# Side-chain replacements in a minibinder against a PadR-family regulator

The target was a PadR-family DNA-binding transcriptional regulator from Bacillales, or possibly one domain of it.

Target sequence: MDKEMMKGNIDLILLSLVADRDLYGYEMTKKLKSLSDEAYNMSEGTLYPALKRMERKGWVTSYWSAPEGERRKKYYAITEEGGSELERKRKDWASLHDLLDKAGRAYDT

Starting binder: MSELERAARTPEFQEFMQEVLQEARQALQQGPSPEDRALLQAIKAAAGAGNSAEFLEAFFRYFE

Predicted starting complex, target first:
């Protein structure tokens, strides 16, 4: 998995995950690893700065919750503004994908 | 240089660290449990020592 491509899409990726349900950091990395068939392993050094950035922008909020019999964890939830931003980012991604498809017809692999 | 050390030199990681330190100072003023106090102190100590690996470990244990 290309690191520079993933860096450019970190916010889209994380917003997509938390839009499905509220997650804590370990769940996000585990889910990404599973969804990518073990090809993408987002480091903690990438994950948490991105979560703080998205929280500053108002796209996610965080809250403490304790699963039964476990230590409390900090969960992240998408906000209404985060949902609007996710939709905008998905439209941009779809536009890029369409552009690449058209260019790829000339390349024919 | 390790991948973590390279990431830790970025402005974004440094901003994240400063925000966490501010949160840790505020949390210490709130009378945390002994376990949480130890983790918050570890966060501060690792940040002051410039030890990004220890910082993330303590951060992870406190926030996870």
């Amino acid at each position: 998995m290309d690191k520079e491509m993933m860096k450019g899409n970190i916010d889209l990726i994380l917003l997509s995950l938390v839009a499905d349900r509220d997650l804590y950091g370990y769940e996000m990395t585990k889910k990404l690893k599973s969804l990518s068939d073990e090809a993408y392993n987002m480091s903690e050094g990438t994950l948490y700065p991105a979560l703080k950035r998205m929280e500053r922008k108002g796209w996610v909020t965080s809250y403490w919750s304790a699963p039964e019999g476990e230590r409390r964890k900090k969960y992240y939830a998408i906000t209404e503004e985060g949902g609007s931003e996710l939709e905008r980012k998905r439209k941009d991604w779809a536009s890029l994908h369409d552009l690449l498809d058209k260019a790829g017809r000339a390349y024919d692999t | 240089m390790s991948e973590l050390e390279r990431a830790a030199r970025t402005p974004e990681f440094q901003e994240f660290m400063q925000e966490v330190l501010q949160e840790a100072r505020q949390a210490l003023q709130q009378g945390p449990s002994p376990e949480d106090r130890a983790l918050l102190q570890a966060i501060k100590a690792a940040a002051g020592a410039g030890n990004s690996a220890e910082f993330l470990e303590a951060f992870f244990r406190y926030f996870e």

All structures and binding effects described here were computed, not measured, and may be mistaken.

## Trial 1: p.Glu3Asp

The replacement p.Glu3Asp, in binder helix 1, left predicted binding about the same. Aspartate kept the salt bridge that glutamate had made with target Lys3, suggesting that either acid could reach this partner. The starting design remained the running best.

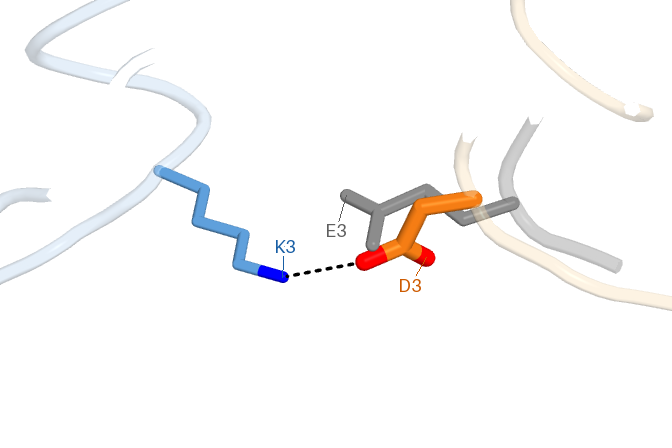
The p.Glu3Asp site with target Lys3, showing the old side chain in gray, the new one in orange and the target in blue. Dashes in these pictures mark polar contacts in a single prediction; the discussion ignores those that don't recur across predictions.

## Trial 2: p.Phe59Asp

With p.Phe59Asp in helix 4, the design was less likely to bind, by the model. Phenylalanine had rested against target Tyr48, whereas the variant could not be placed reliably. A small, charged group was probably a poor substitute for a ring covering that aromatic surface.

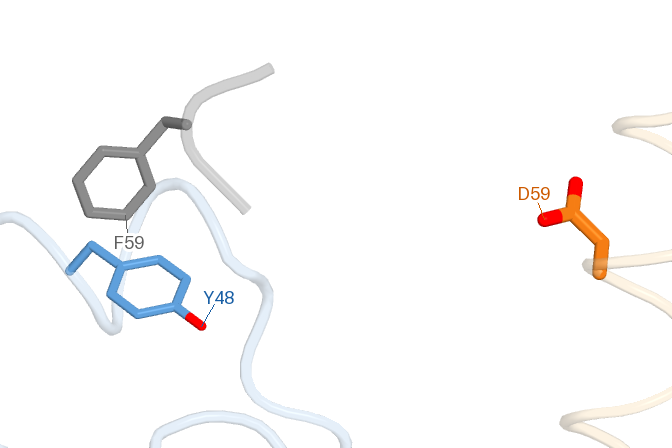
The p.Phe59Asp variant laid onto the earlier pose, beside target Tyr48.

## Trial 3: p.Asp36Ile

In helix 3, p.Asp36Ile was predicted to diminish binding. Aspartate had formed salt bridges with target Arg71 and Arg72. Isoleucine cannot balance their positive charge, which may explain why no dependable binding arrangement emerged.

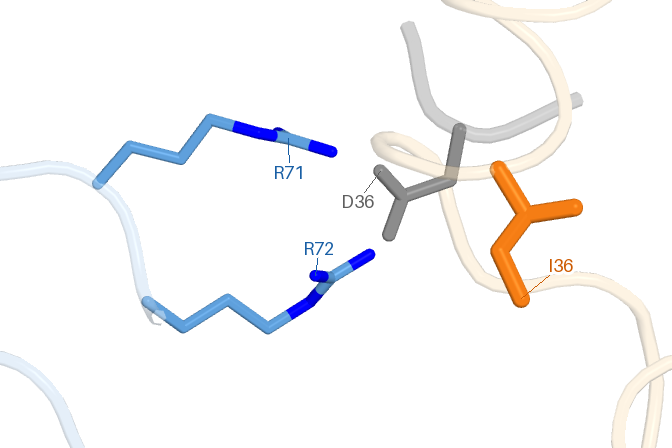
The p.Asp36Ile variant overlaid on the earlier pose, with target Arg71 and Arg72.

## Trial 4: p.Ala8Leu

The modelled interface improved with p.Ala8Leu in helix 1, and this variant became the running best. Alanine had made no consistent target contact, while leucine just grazed target Gly45. Meanwhile, binder Glu3 lost its salt bridge to target Lys3. The larger hydrophobic side chain may have filled space at the interface edge, though so faint a contact explained little.

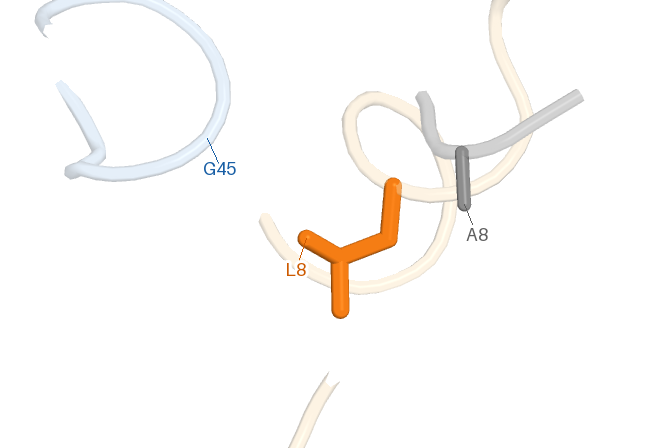
The p.Ala8Leu replacement next to target Gly45.

## Trial 5: p.Phe60Lys

Added to the Leu8 design, p.Phe60Lys in helix 4 was predicted to boost binding greatly and was carried forward. Phenylalanine had lain against target Glu44 and Tyr48; lysine kept that packing and added a salt bridge to Glu44. Binder Glu3 regained its bridge to target Lys3, and binder Leu56 and Glu64 settled against target Tyr48 and Tyr24, respectively. Binder Glu19 lost its packing against target Lys52.

Lysine offers both a hydrocarbon stem and a charged tip, a reasonable match for this mixed surface. However, removing the bulky ring may have mattered more, by letting neighboring residues seat better.

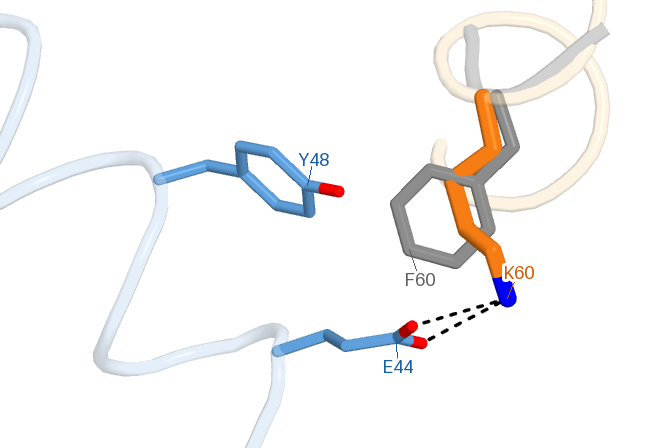
The p.Phe60Lys replacement with target Glu44 and Tyr48.

## Trial 6: p.Phe16Ile

The helix 2 replacement p.Phe16Ile made the design far less likely to bind, by the model. The ring had spanned target Tyr48, Pro49 and Lys52, and without it the binder's placement became uncertain. Isoleucine is also hydrophobic, so the ring's reach and flat shape were probably what counted.

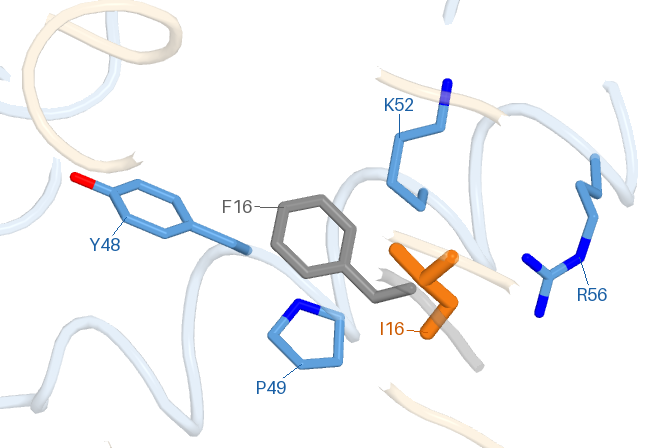
The p.Phe16Ile site among target Tyr48, Pro49, Lys52 and Arg56.

## Trial 7: p.Asp36Glu

Lengthening the helix 3 acid through p.Asp36Glu was expected to hurt binding. Aspartate had paired with target Arg71 and Arg72, but glutamate paired only with Arg71. Binder Tyr62 also came away from target Trp64, and binder Glu64 lost its packing and hydrogen bond with target Gly25. Since the charge was unchanged, the carboxylate's exact position appeared to matter.

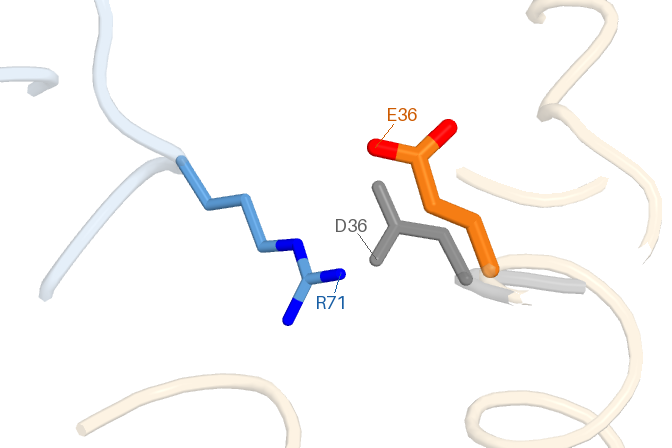
The p.Asp36Glu site with target Arg71, the old binder laid onto the new pose.

## Trial 8: p.Glu35Asp

Predicted binding held steady with p.Glu35Asp in helix 3, and the running best kept Glu35. Glutamate had only brushed target Arg71 in that design, and aspartate made no lasting contact. Shortening the acid apparently gave up little.

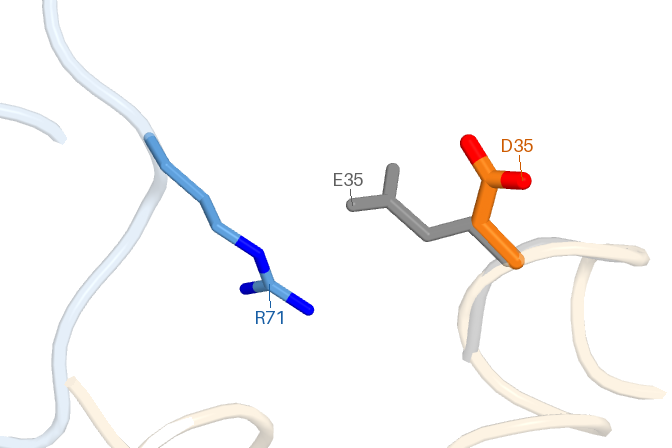
The p.Glu35Asp replacement near target Arg71.

## Trial 9: p.Glu35Gln

At the same position, p.Glu35Gln caused the modelled interface to deteriorate. The light contact with target Arg71 disappeared and the binder shifted. Its Glu12 gained packing against target Lys52, Arg53 and Arg56, while its Glu3, Phe13 and Phe16 lost packing against target Lys3, Gly45 and Pro49, respectively. Because aspartate had been tolerated, negative charge near the target's arginines may have helped even without steady contact.

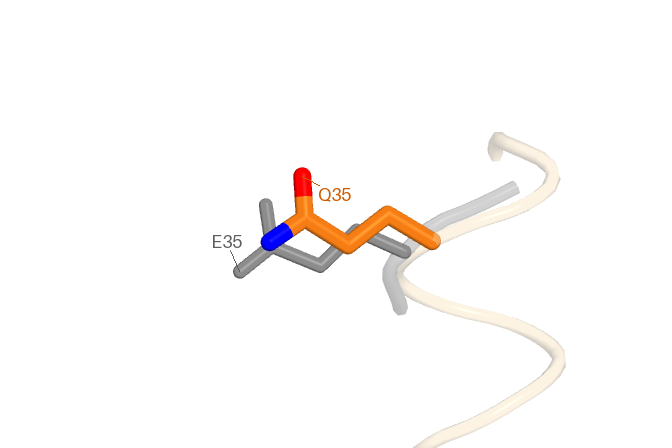
The p.Glu35Gln site, with the old binder superimposed on the new pose.

## Trial 10: p.Lys60Val

In helix 4, p.Lys60Val was expected neither to help nor to hurt, so Lys60 stayed. Valine only skimmed target Glu44 and Tyr48 and could form no salt bridge. Binder Leu56 and Glu64 lost packing against target Tyr48, with Glu64 now lying against target Tyr26 and near the like-charged Glu44. That these changes were tolerated suggested the earlier gain owed more to removing phenylalanine than to adding a charge pair.

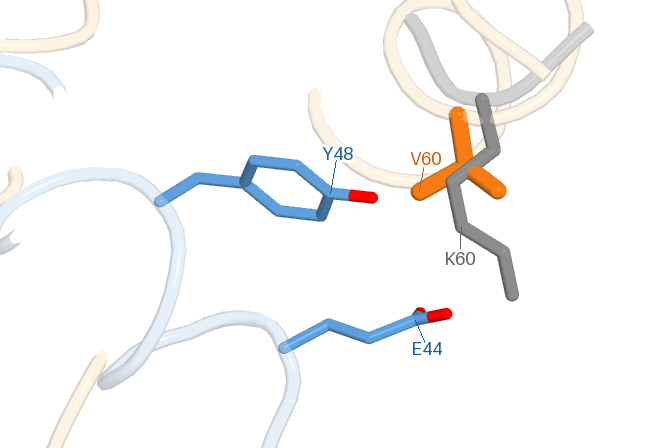
The p.Lys60Val replacement beside target Glu44 and Tyr48.

## Trial 11: p.Phe13Ile

The replacement p.Phe13Ile in helix 2 was predicted to diminish binding sharply. Phenylalanine had covered target Gly45 and Pro49, and the variant found no convincing fit. Glycine leaves the target's helical backbone exposed, a surface that a broad ring probably covered better than a short, branched side chain could.

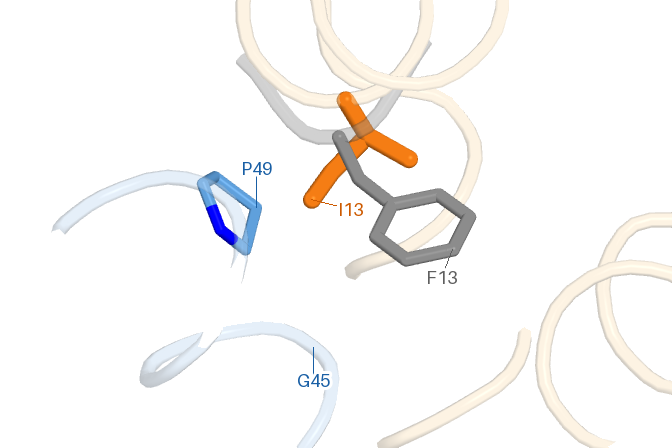
The p.Phe13Ile site with target Gly45 and Pro49.

## Trial 12: p.Leu39Phe

By the model, binding became much less likely with p.Leu39Phe in helix 3. Leucine had made only glancing contact with target Arg71, yet the variant had no reliable placement. That contact did not explain so large an effect; the ring may have crowded the interface or the binder's own helices.

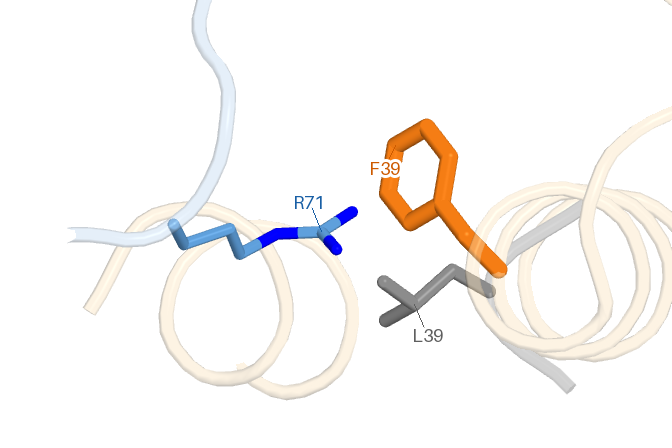
The p.Leu39Phe variant laid onto the earlier pose, near target Arg71.

## Trial 13: p.Glu64Trp

The modelled interface deteriorated severely with p.Glu64Trp at the binder's C-terminus. Glutamate had nestled against target Tyr24, Gly25 and Tyr48, hydrogen bonding to Tyr48 and the backbone of Gly25 and Tyr26, with a further backbone hydrogen bond to target Lys73. Tryptophan merely leaned on target Tyr24 and Tyr26. Binder Glu3 also lost hold of target Lys3, as did binder Leu56 of target Tyr48. Aromatic packing apparently could not replace the polar network.

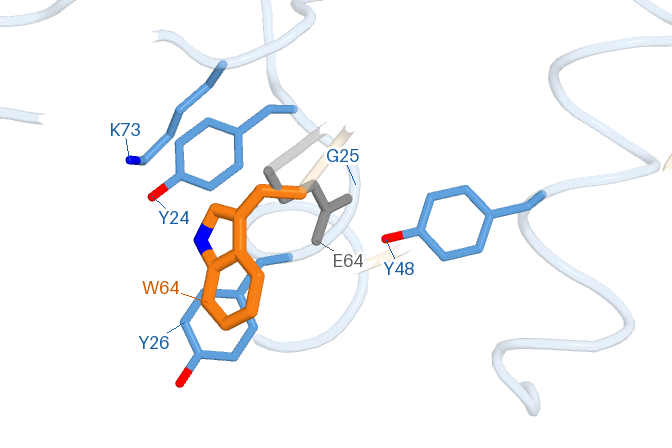
The p.Glu64Trp site among target Tyr24, Gly25, Tyr26, Tyr48 and Lys73.

## Trial 14: p.Asp36Ser

Back in helix 3, p.Asp36Ser was expected to hurt binding badly. Aspartate's salt bridges to target Arg71 and Arg72 gave way to an uncertain complex. Serine is small and polar but uncharged. Together with the isoleucine and glutamate results, this pointed to a need for both negative charge and short reach.

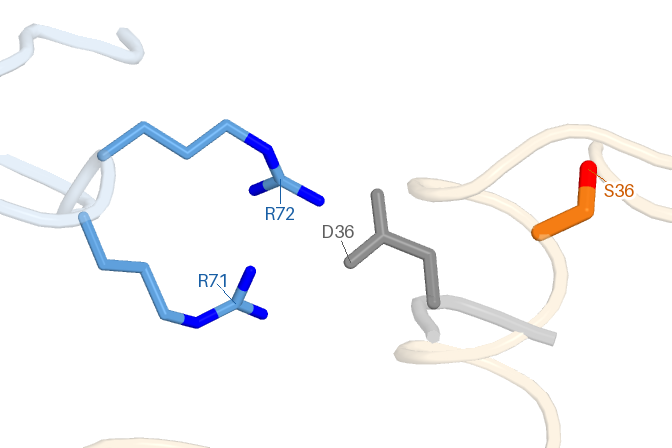
The p.Asp36Ser variant overlaid on the earlier pose, with target Arg71 and Arg72.

## Trial 15: p.Glu12Phe

A large drop in predicted binding followed p.Glu12Phe in helix 2. Glutamate had lain against target Pro49 and formed a salt bridge with target Arg53, whereas phenylalanine scarcely reached Pro49. Binder Glu19 regained packing against target Lys52, but this presumably fell well short of replacing the lost charge pair and close fit.

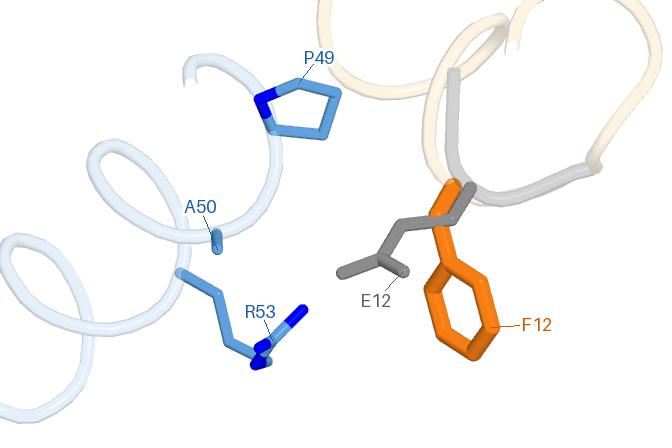
The p.Glu12Phe replacement with target Pro49, Ala50 and Arg53.

## Trial 16: p.Ala7Tyr

With p.Ala7Tyr in helix 1, the design was far less likely to bind, by the model. Tyrosine kept alanine's contact with target Gly45 and added a hydrogen bond to its backbone, but binder Leu56 and Glu64 lost their packing against target Tyr48. Extra bulk at this close approach may have levered the binder's C-terminal end out of place.

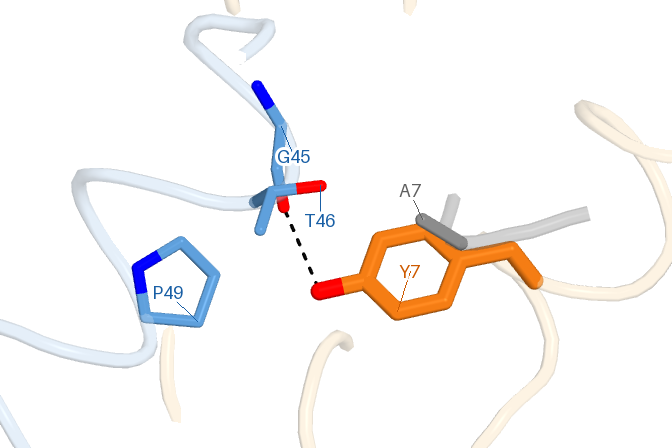
The p.Ala7Tyr site with target Gly45, Thr46 and Pro49, the old binder laid onto the new pose.

## Trial 17: p.Glu64Phe

The terminal replacement p.Glu64Phe was predicted to diminish binding greatly. Like tryptophan, phenylalanine rested against target Tyr24 and Tyr26 without any of glutamate's hydrogen bonds, and binder Leu56 again parted from target Tyr48. The similar result with a smaller ring supported the idea that this site favored a carboxylate, despite its tyrosine lining.

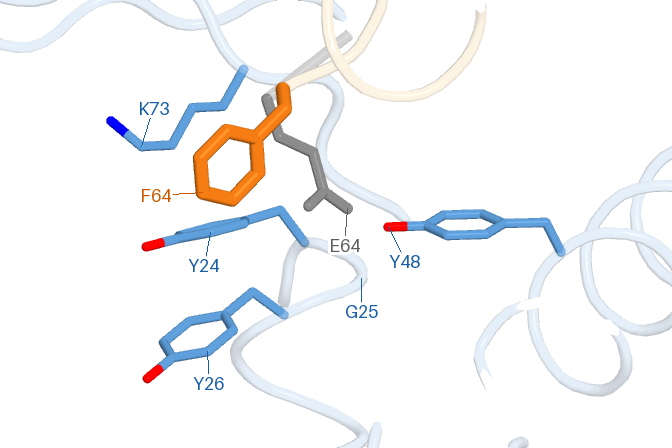
The p.Glu64Phe site among target Tyr24, Gly25, Tyr26, Tyr48 and Lys73.

## Trial 18: p.Gly48Glu

In helix 3, p.Gly48Glu was expected to help binding and joined the running best. Neither residue made steady contact with the target, so contacts did not account for the gain. Glutamate favors helices more than glycine does and may have steadied the binder's fold.

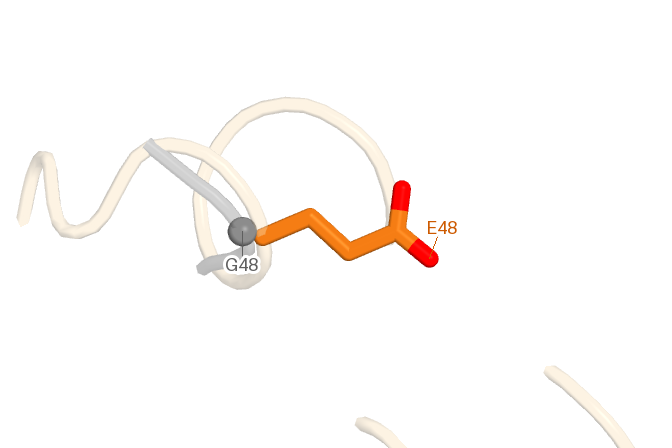
The p.Gly48Glu replacement on the binder.

## The resulting design and the target's preferences

The best design overall carried p.Ala8Leu/p.Phe60Lys/p.Gly48Glu. By the model, it was far more likely to bind than the start, and its interface was predicted with confidence.

Final binder: MSELERALRTPEFQEFMQEVLQEARQALQQGPSPEDRALLQAIKAAAEAGNSAEFLEAFKRYFE

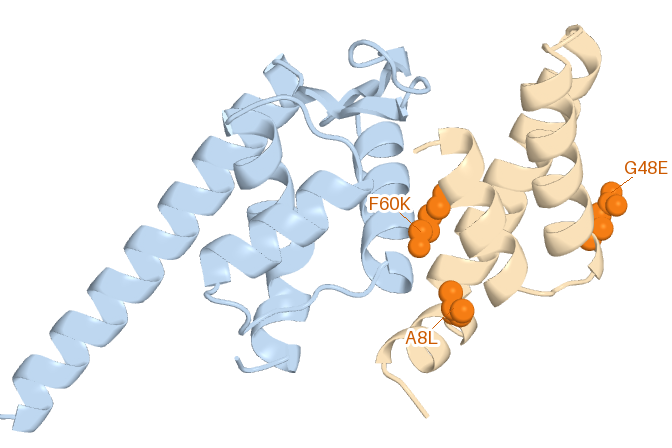
The whole complex, with the target in pale blue, the binder in pale orange and the side chains of p.Ala8Leu/p.Phe60Lys/p.Gly48Glu as orange spheres.

The predictions favored phenylalanines at binder positions 13, 16 and 59, covering the target patch formed by Gly45, Tyr48, Pro49 and Lys52. Around that patch they favored well-placed acids: binder Asp36 for target Arg71 and Arg72, binder Glu12 for target Arg53, and binder Glu64 for the target backbone at Gly25 and Tyr26. Either acid served at binder positions 3 and 35. Binder Tyr62 and Phe63 lay against target Trp64, and binder Glu19 and Glu23 paired with target Arg56 and Lys52, though none of these positions was varied.

Elsewhere on the binder, the model preferred lysine or valine to phenylalanine at 60, leucine to alanine at 8, and glutamate to glycine at 48. It disfavored shrinking the central rings, lengthening Asp36, neutralizing position 35 or 36, and introducing aromatic bulk at 7, 12, 39 or 64.